# Side-chain replacements in a minibinder against a Marinobacter DUF7673 protein

The target was a DUF7673 domain-containing protein from Marinobacter.

Target sequence: MAARLAAQRMFIETELPVIRQRGQAALFRLLPVALSDTGQSSVVARFLLGLYNGKRFPMDMTELRRLDRALLVDCLAVLEMDHQPEMEIHLYVENGGTLFEELADRFQ

Starting binder sequence: QTREEVLAEIEAEFGDNPERIAAARAYFERYLPLAGKDDPRSIRLLRQAFRSMKREFEAEEAQ

Predicted starting complex, target first:
């Protein structure tokens, strides 16, 4: 009990802020890519939409195989941040609701 | 503001570190067409991405 609580506190104080900073930076790198019209852009867009609303936008996880490693690593960083989110994924971004619904229109 | 102007900001924000400059340029040049992406929203998102990368690098250096 005491050792588990101490480990949880250390994670929250030291690791979680880093996870959140990396995830936000990755999210901001991925958004311009998702708005592009390349083949990998569509995979990035579907991944982010899946985090935004998984019921409306279920993700075929095997599509991640099509990503260059740099894009995959950023998607994983966003996913790790979203595992213990501070807010919904679109709320990290100015006018994010409008941006994510614009992405959604491309994939309806 | 243009994508070229944003790319010039990379050098100012990352200092004279050619490895970091090259990595940032490679990421965006590989996945973003350079032409036709000068709309204000796309530029704002790109600038936010670079500033977030700078914060990442600073955190790595503090480790």
């Amino acid at each position: 009990m005491a050792a588990r609580l101490a480990a949880q506190r250390m994670f929250i104080e030291t690791e979680l802020p880093v996870i959140r900073q990396r995830g936000q930076a990755a999210l901001f790198r991925l958004l311009p890519v998702a708005l592009s019209d390349t083949g990998q852009s569509s995979v990035v867009a579907r991944f982010l939409l899946g985090l935004y609303n998984g019921k409306r936008f279920p993700m075929d996880m095997t599509e991640l195989r099509r990503l260059d490693r740099a894009l995959l690593v950023d998607c994983l960083a966003v996913l790790e941040m979203d595992h213990q989110p501070e807010m919904e994924i679109h709320l990290y971004v100015e006018n994010g609701g409008t941006l994510f619904e614009e992405l959604a229109d491309r994939f309806q | 503001q243009t994508r070229e102007e944003v790319l010039a900001e990379i050098e100012a924000e990352f200092g004279d570190n050619p490895e970091r400059i090259a990595a940032a340029r490679a990421y965006f040049e590989r996945y973003l067409p350079l032409a036709g992406k000068d709309d204000p929203r796309s530029i704002r998102l790109l600038r936010q991405a670079f500033r977030s990368m700078k914060r990442e690098f600073e955190a790595e250096e503090a480790q």

All structures and binding outcomes here were computer predictions, not measurements.

## Leucine 45 to methionine and glutamate 56 to aspartate

The Met45/Asp56 candidate's predicted binding fell far below that of the parent, meaning the best binder so far. No reliable pose emerged. In the parent, Leu45 had packed against target Leu99, while Glu56 lay against target Arg22 and Ala25 and formed a salt bridge with target Arg29. Methionine is more flexible than leucine and aspartate shorter than glutamate, so either could have disturbed the fit.

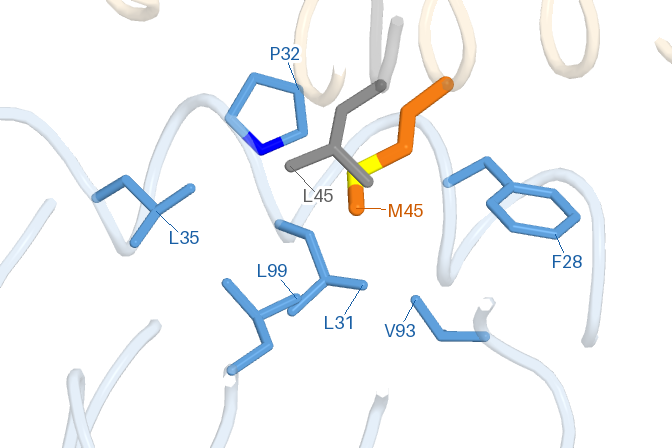
Leucine 45 to methionine near target Phe28, Leu31 and Leu99, with the old side chain gray, the new one orange and target residues blue. In every panel, a dashed line is a polar contact in that particular model; the text counts only contacts that most of the models share.

## Leucine 32 to tyrosine and leucine 46 to phenylalanine

These replacements hurt predicted binding. Tyr32 lost the leucine's hold on target Pro32 and Val33, although Phe46 packed on that proline, which Leu46 had only grazed. The binder shifted, and its Tyr27 lost a hydrogen bond to target Asp74. The added packing apparently did not repay these losses.

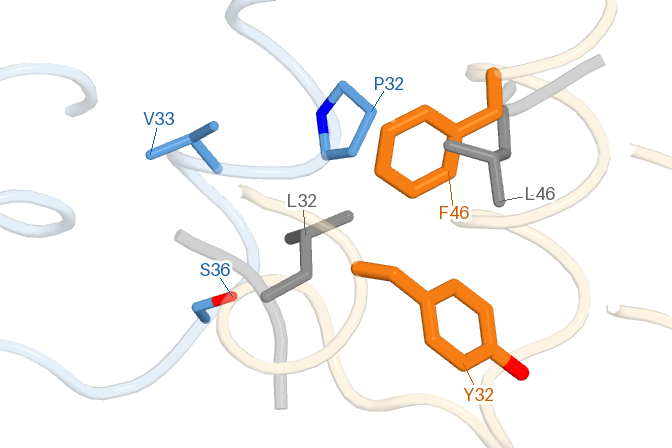
Leucine 32 to tyrosine and leucine 46 to phenylalanine, with target Pro32, Val33 and Ser36.

## Alanine 49 to tyrosine and alanine 59 to tyrosine

All told, this candidate was predicted to bind far more weakly, and it found no dependable pose. Binder Ala49 had sat against target Phe28, whereas Ala59 only brushed target Gln21. Crowding at position 49 was the likelier problem, though the replacements were not tested separately.

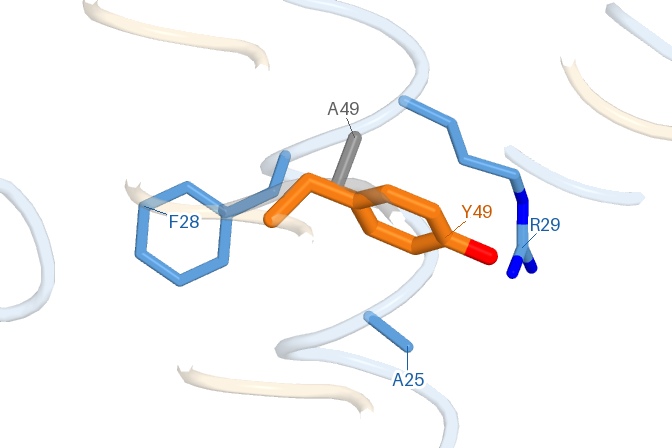
Alanine 49 to tyrosine, with target Ala25, Phe28 and Arg29.

## Arginine 41 to methionine and glutamate 56 to lysine

The Met41/Lys56 candidate badly underperformed the parent in predicted binding, leaving its placement uncertain. Binder Arg41 had packed on target Leu99 and paired with target Glu102, a salt bridge that methionine cannot make. Lys56 brought a positive charge to a position beside target Arg22 and Arg29, which suggested repulsion.

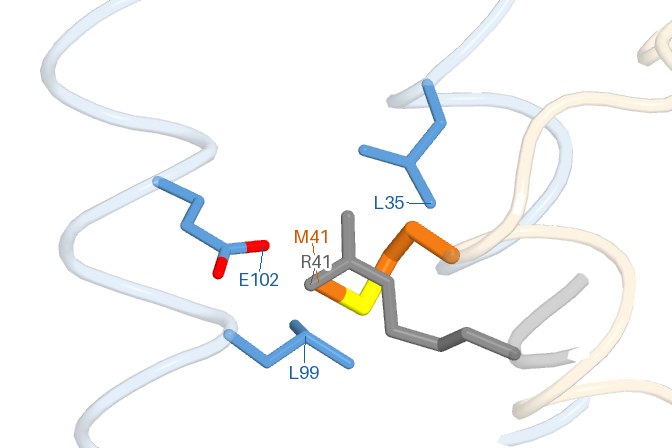
Arginine 41 to methionine, with target Leu35, Leu99 and Glu102.

## Leucine 32 to proline and alanine 59 to serine

This pair reduced modelled binding and gave no trustworthy pose. Binder Ala59 had contributed little contact, but Leu32 had covered target Pro32 and Val33. Proline lacks both leucine's reach and a backbone NH, so it may have sacrificed that packing and distorted the second helix.

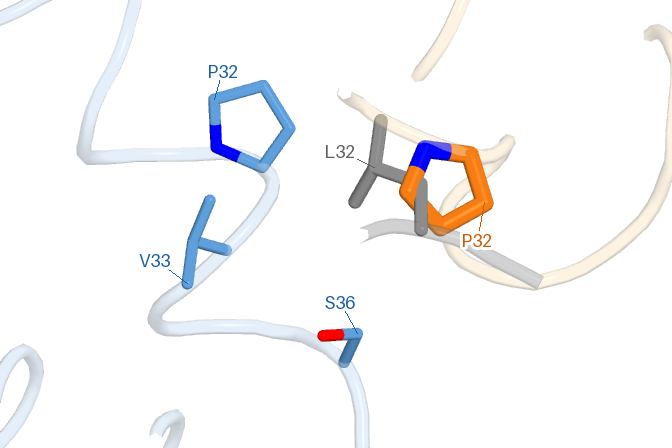
Leucine 32 to proline, with target Pro32, Val33 and Ser36.

## Alanine 23 to glutamate and arginine 41 to glutamate

The Glu23/Glu41 candidate was predicted to bind more strongly and became the parent. Binder position 23 made no lasting target contact before or after. Glu41 gave up the salt bridge to target Glu102 and scarcely reached target Leu99, while binder Arg44 gained a hydrogen bond to the backbone of target Glu94. The contacts did not clearly explain the gain, but the old bridge was evidently dispensable.

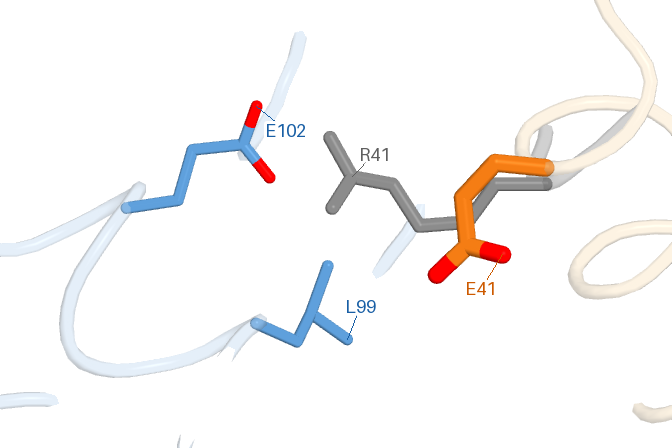
Arginine 41 to glutamate, with target Leu99 and Glu102.

## Tyrosine 27 to leucine and arginine 30 to alanine

This candidate's predicted binding far surpassed the parent's, and both replacements were carried forward. Leu27 kept the tyrosine's packing on target Arg29 but left target Leu71 and Asp74. Ala30 exchanged the arginine's salt bridge to target Asp68 for packing on target Pro32.

The binder moved as well. Its Tyr31 left target Asp68 and Leu71, packed on target Pro32 and hydrogen-bonded to the backbone of target Phe28, while its Leu34 met target Leu35. Together, the smaller side chains seemed to let the second helix settle onto this nonpolar patch.

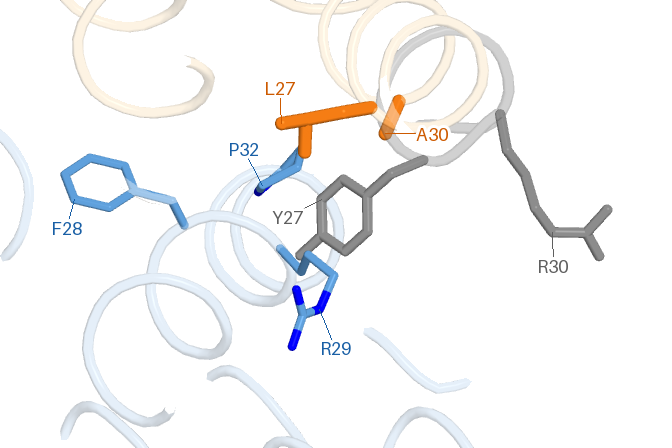
Tyrosine 27 to leucine and arginine 30 to alanine, with the old binder overlaid on the new pose beside target Phe28, Arg29 and Pro32.

## Leucine 34 to isoleucine and arginine 44 to tyrosine

These replacements severely hurt predicted binding. In the binder's loop, Ile34 retained contact with target Leu35 and added target Pro32. Tyr44 lay against target Glu94 but could not reproduce the arginine's salt bridge, making the lost charge pair the more plausible cause.

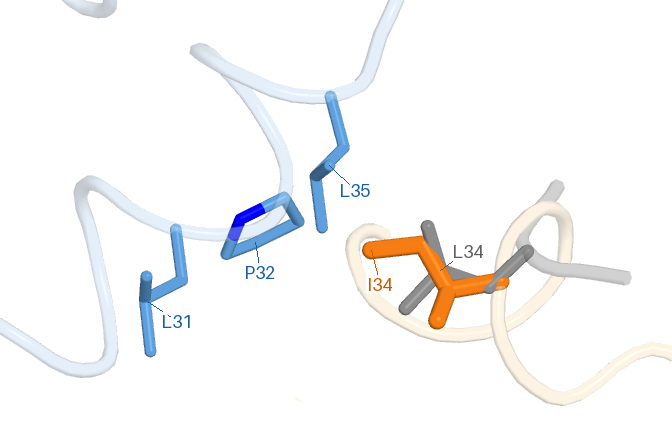
Leucine 34 to isoleucine, with target Leu31, Pro32 and Leu35.

## Leucine 45 to lysine and glutamine 48 to glutamate

Overall, the Lys45/Glu48 candidate was expected to bind much more weakly, and no convincing pose formed. Binder Leu45 and Gln48 had both packed on target Phe28, and Gln48 had also hydrogen-bonded to the backbone of target Tyr92 and Glu94. Glutamate cannot donate such bonds as an amide does, and lysine put a charge against an aromatic patch. Either could have been costly.

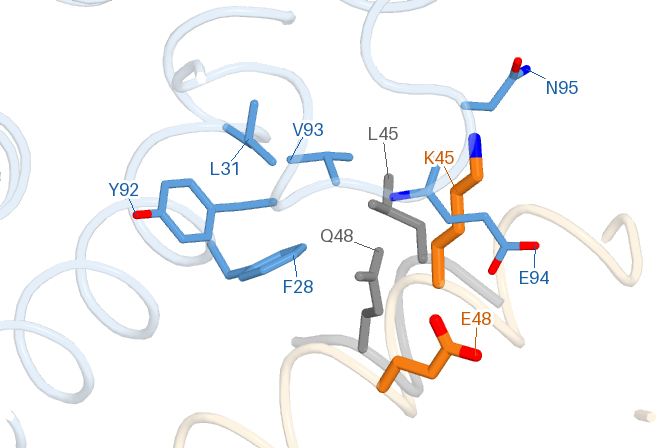
Leucine 45 to lysine and glutamine 48 to glutamate, overlaid on the parent's pose with target Phe28, Tyr92 and Glu94.

## Glycine 15 to lysine and serine 52 to alanine

The Lys15/Ala52 candidate outperformed the parent in predicted binding and replaced it. Binder position 15 stayed off the interface, and Ala52 packed on target Phe28 as serine had. Alanine is less polar and favors helices, which may have suited this spot, but the contacts showed no gain and Lys15 could have contributed.

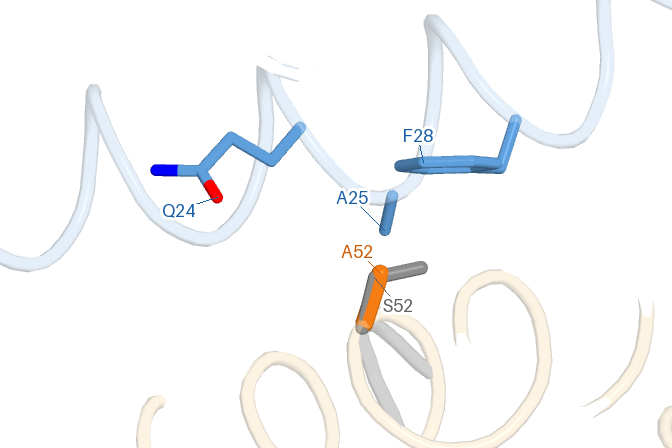
Serine 52 to alanine, with target Gln24, Ala25 and Phe28.

## Glutamate 13 to lysine and leucine 34 to isoleucine

This pair was roughly neutral for predicted binding and was not kept. Neither residue at binder position 13 engaged the target. Ile34 covered target Pro32 and Leu35 as leucine had, though binder Leu45 lost contact with target Phe28. Isoleucine's acceptance here pointed to Tyr44 as the source of the earlier Ile34/Tyr44 decline.

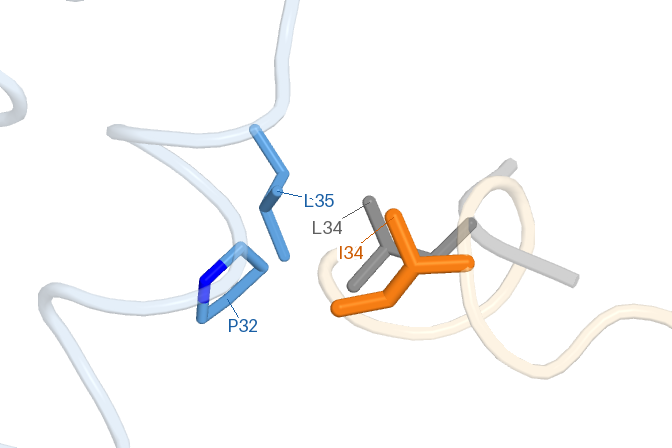
Leucine 34 to isoleucine, with target Pro32 and Leu35.

## Leucine 27 to threonine and alanine 30 to arginine

In the model, this candidate bound far more weakly. Thr27 still touched target Arg29, but Arg30 lay on target Ala70 instead of Pro32. The binder shifted, and its Tyr31 abandoned target Phe28 and Pro32, backbone hydrogen bond included, for target Arg29, Val33 and Leu71. This partial return to the old arrangement suggested that position 30 needed to stay small, although Thr27 may have shared the blame.

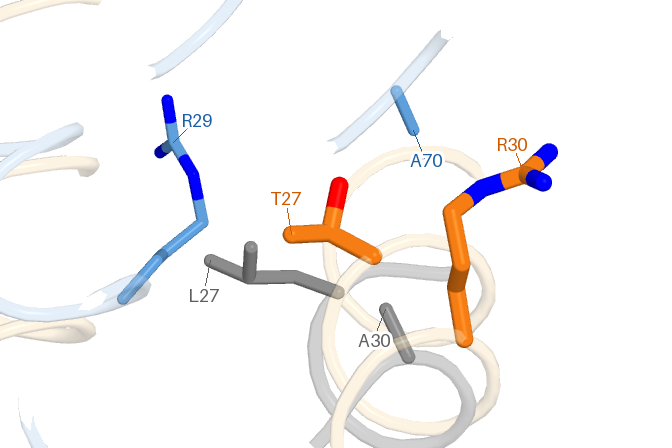
Leucine 27 to threonine and alanine 30 to arginine, with the old binder overlaid on the new pose beside target Arg29 and Ala70.

## Glutamine 48 to asparagine and alanine 49 to valine

Predicted binding of the Asn48/Val49 candidate trailed the parent's by a wide margin, with no reliable pose. Asparagine kept the amide but was perhaps too short for Gln48's hydrogen bonds to the backbone of target Tyr92 and Glu94. Valine, like tyrosine earlier, added bulk where Ala49 had met target Phe28.

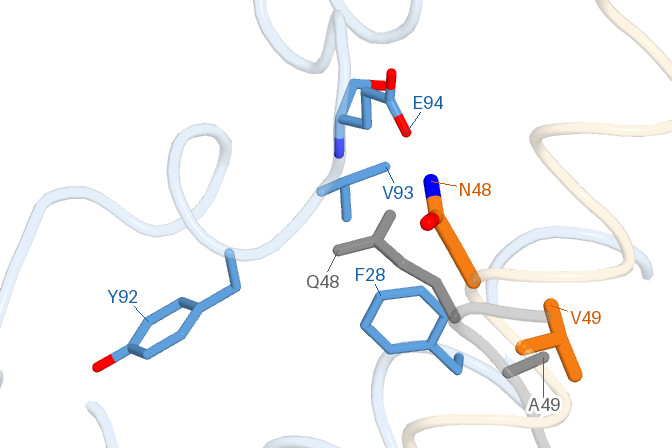
Glutamine 48 to asparagine and alanine 49 to valine, with target Phe28, Tyr92, Val93 and Glu94.

## Methionine 53 to leucine and glutamate 56 to leucine

These replacements made little difference to computed binding, so the parent stood. Binder position 53 remained marginal, near target Ala25. Leu56 lost the salt bridge to target Arg29 but packed on target Gln21, Arg22 and Ala25. Packing could apparently stand in for charge here, something the earlier aspartate and lysine may have failed to supply.

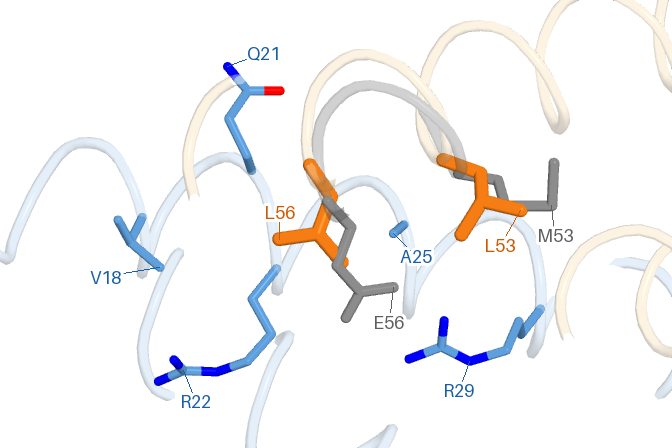
Methionine 53 to leucine and glutamate 56 to leucine, with target Gln21, Arg22, Ala25 and Arg29.

## Glutamate 41 to aspartate and arginine 55 to isoleucine

On balance, this candidate was predicted to bind about as well as the parent and was set aside. Asp41, like the glutamate, only skimmed target Asn95. Ile55 packed on target Gln21, which Arg55 had merely grazed, but binder Ala59 lost target Val18 and Gln21. The gain and loss may have cancelled.

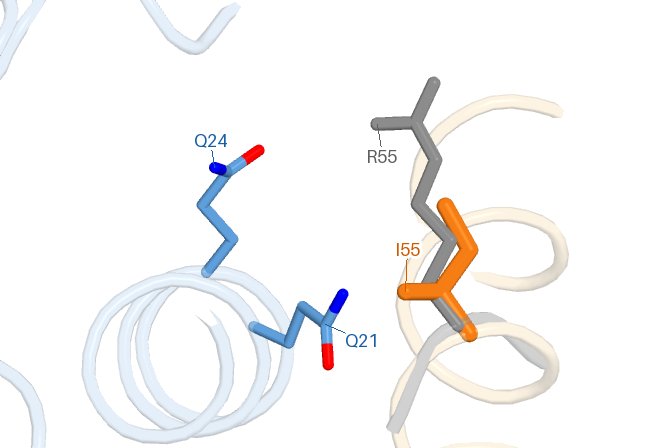
Arginine 55 to isoleucine, with target Gln21 and Gln24.

## Leucine 34 to alanine and arginine 55 to histidine

The Ala34/His55 candidate fell far short of the parent in predicted binding and had no well-defined pose. Binder Arg55 had made little contact and had tolerated isoleucine. Suspicion therefore fell mainly on Ala34, probably too small to cover target Pro32 and Leu35 as leucine and isoleucine had.

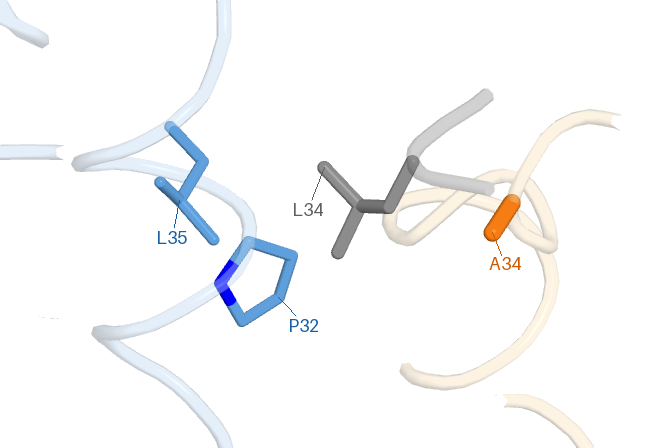
Leucine 34 to alanine, overlaid on the parent's pose with target Pro32 and Leu35.

## The resulting design and the target's preferences

The best design carried Lys15, Glu23, Leu27, Ala30, Glu41 and Ala52. It was predicted to bind far better than the starting binder, with a confidently modelled interface.

Final binder sequence: QTREEVLAEIEAEFKDNPERIAEARALFEAYLPLAGKDDPESIRLLRQAFRAMKREFEAEEAQ

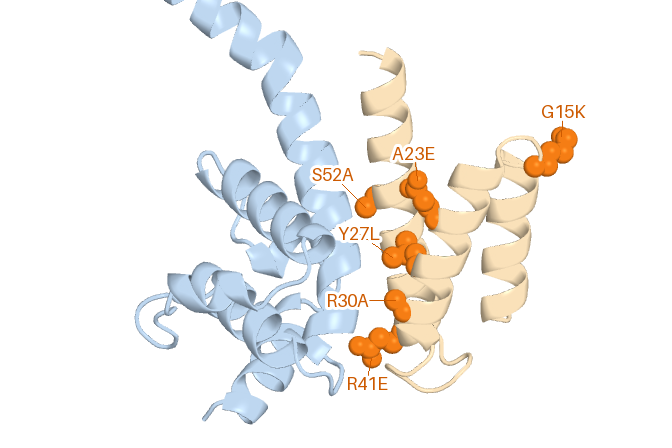
The final complex, with the target pale blue, the binder pale orange and side chains differing from the start as orange spheres.

The predictions favored close nonpolar packing on target Phe28, Pro32 and Leu35. On the binder, this meant leucine at 27 with alanine at 30, Tyr31 reaching the target's backbone, and leucine or isoleucine at 34. Binder Leu45 and small residues at 49 and 52 surrounded target Phe28. The favored polar anchors were binder Gln48, bonded to the backbone of target Tyr92 and Glu94, and binder Arg44, paired with target Glu94. Binder position 56 accepted glutamate or leucine, while 41, 53 and 55 allowed some variation.

Because replacements came in pairs, the warnings remained inferences. The predictions argued against bulk at binder positions 30 and 49, a small residue at 34, loss of the positive charge at 44, methionine or lysine at 45, a shortened or acidic residue at 48, and aspartate or lysine at 56.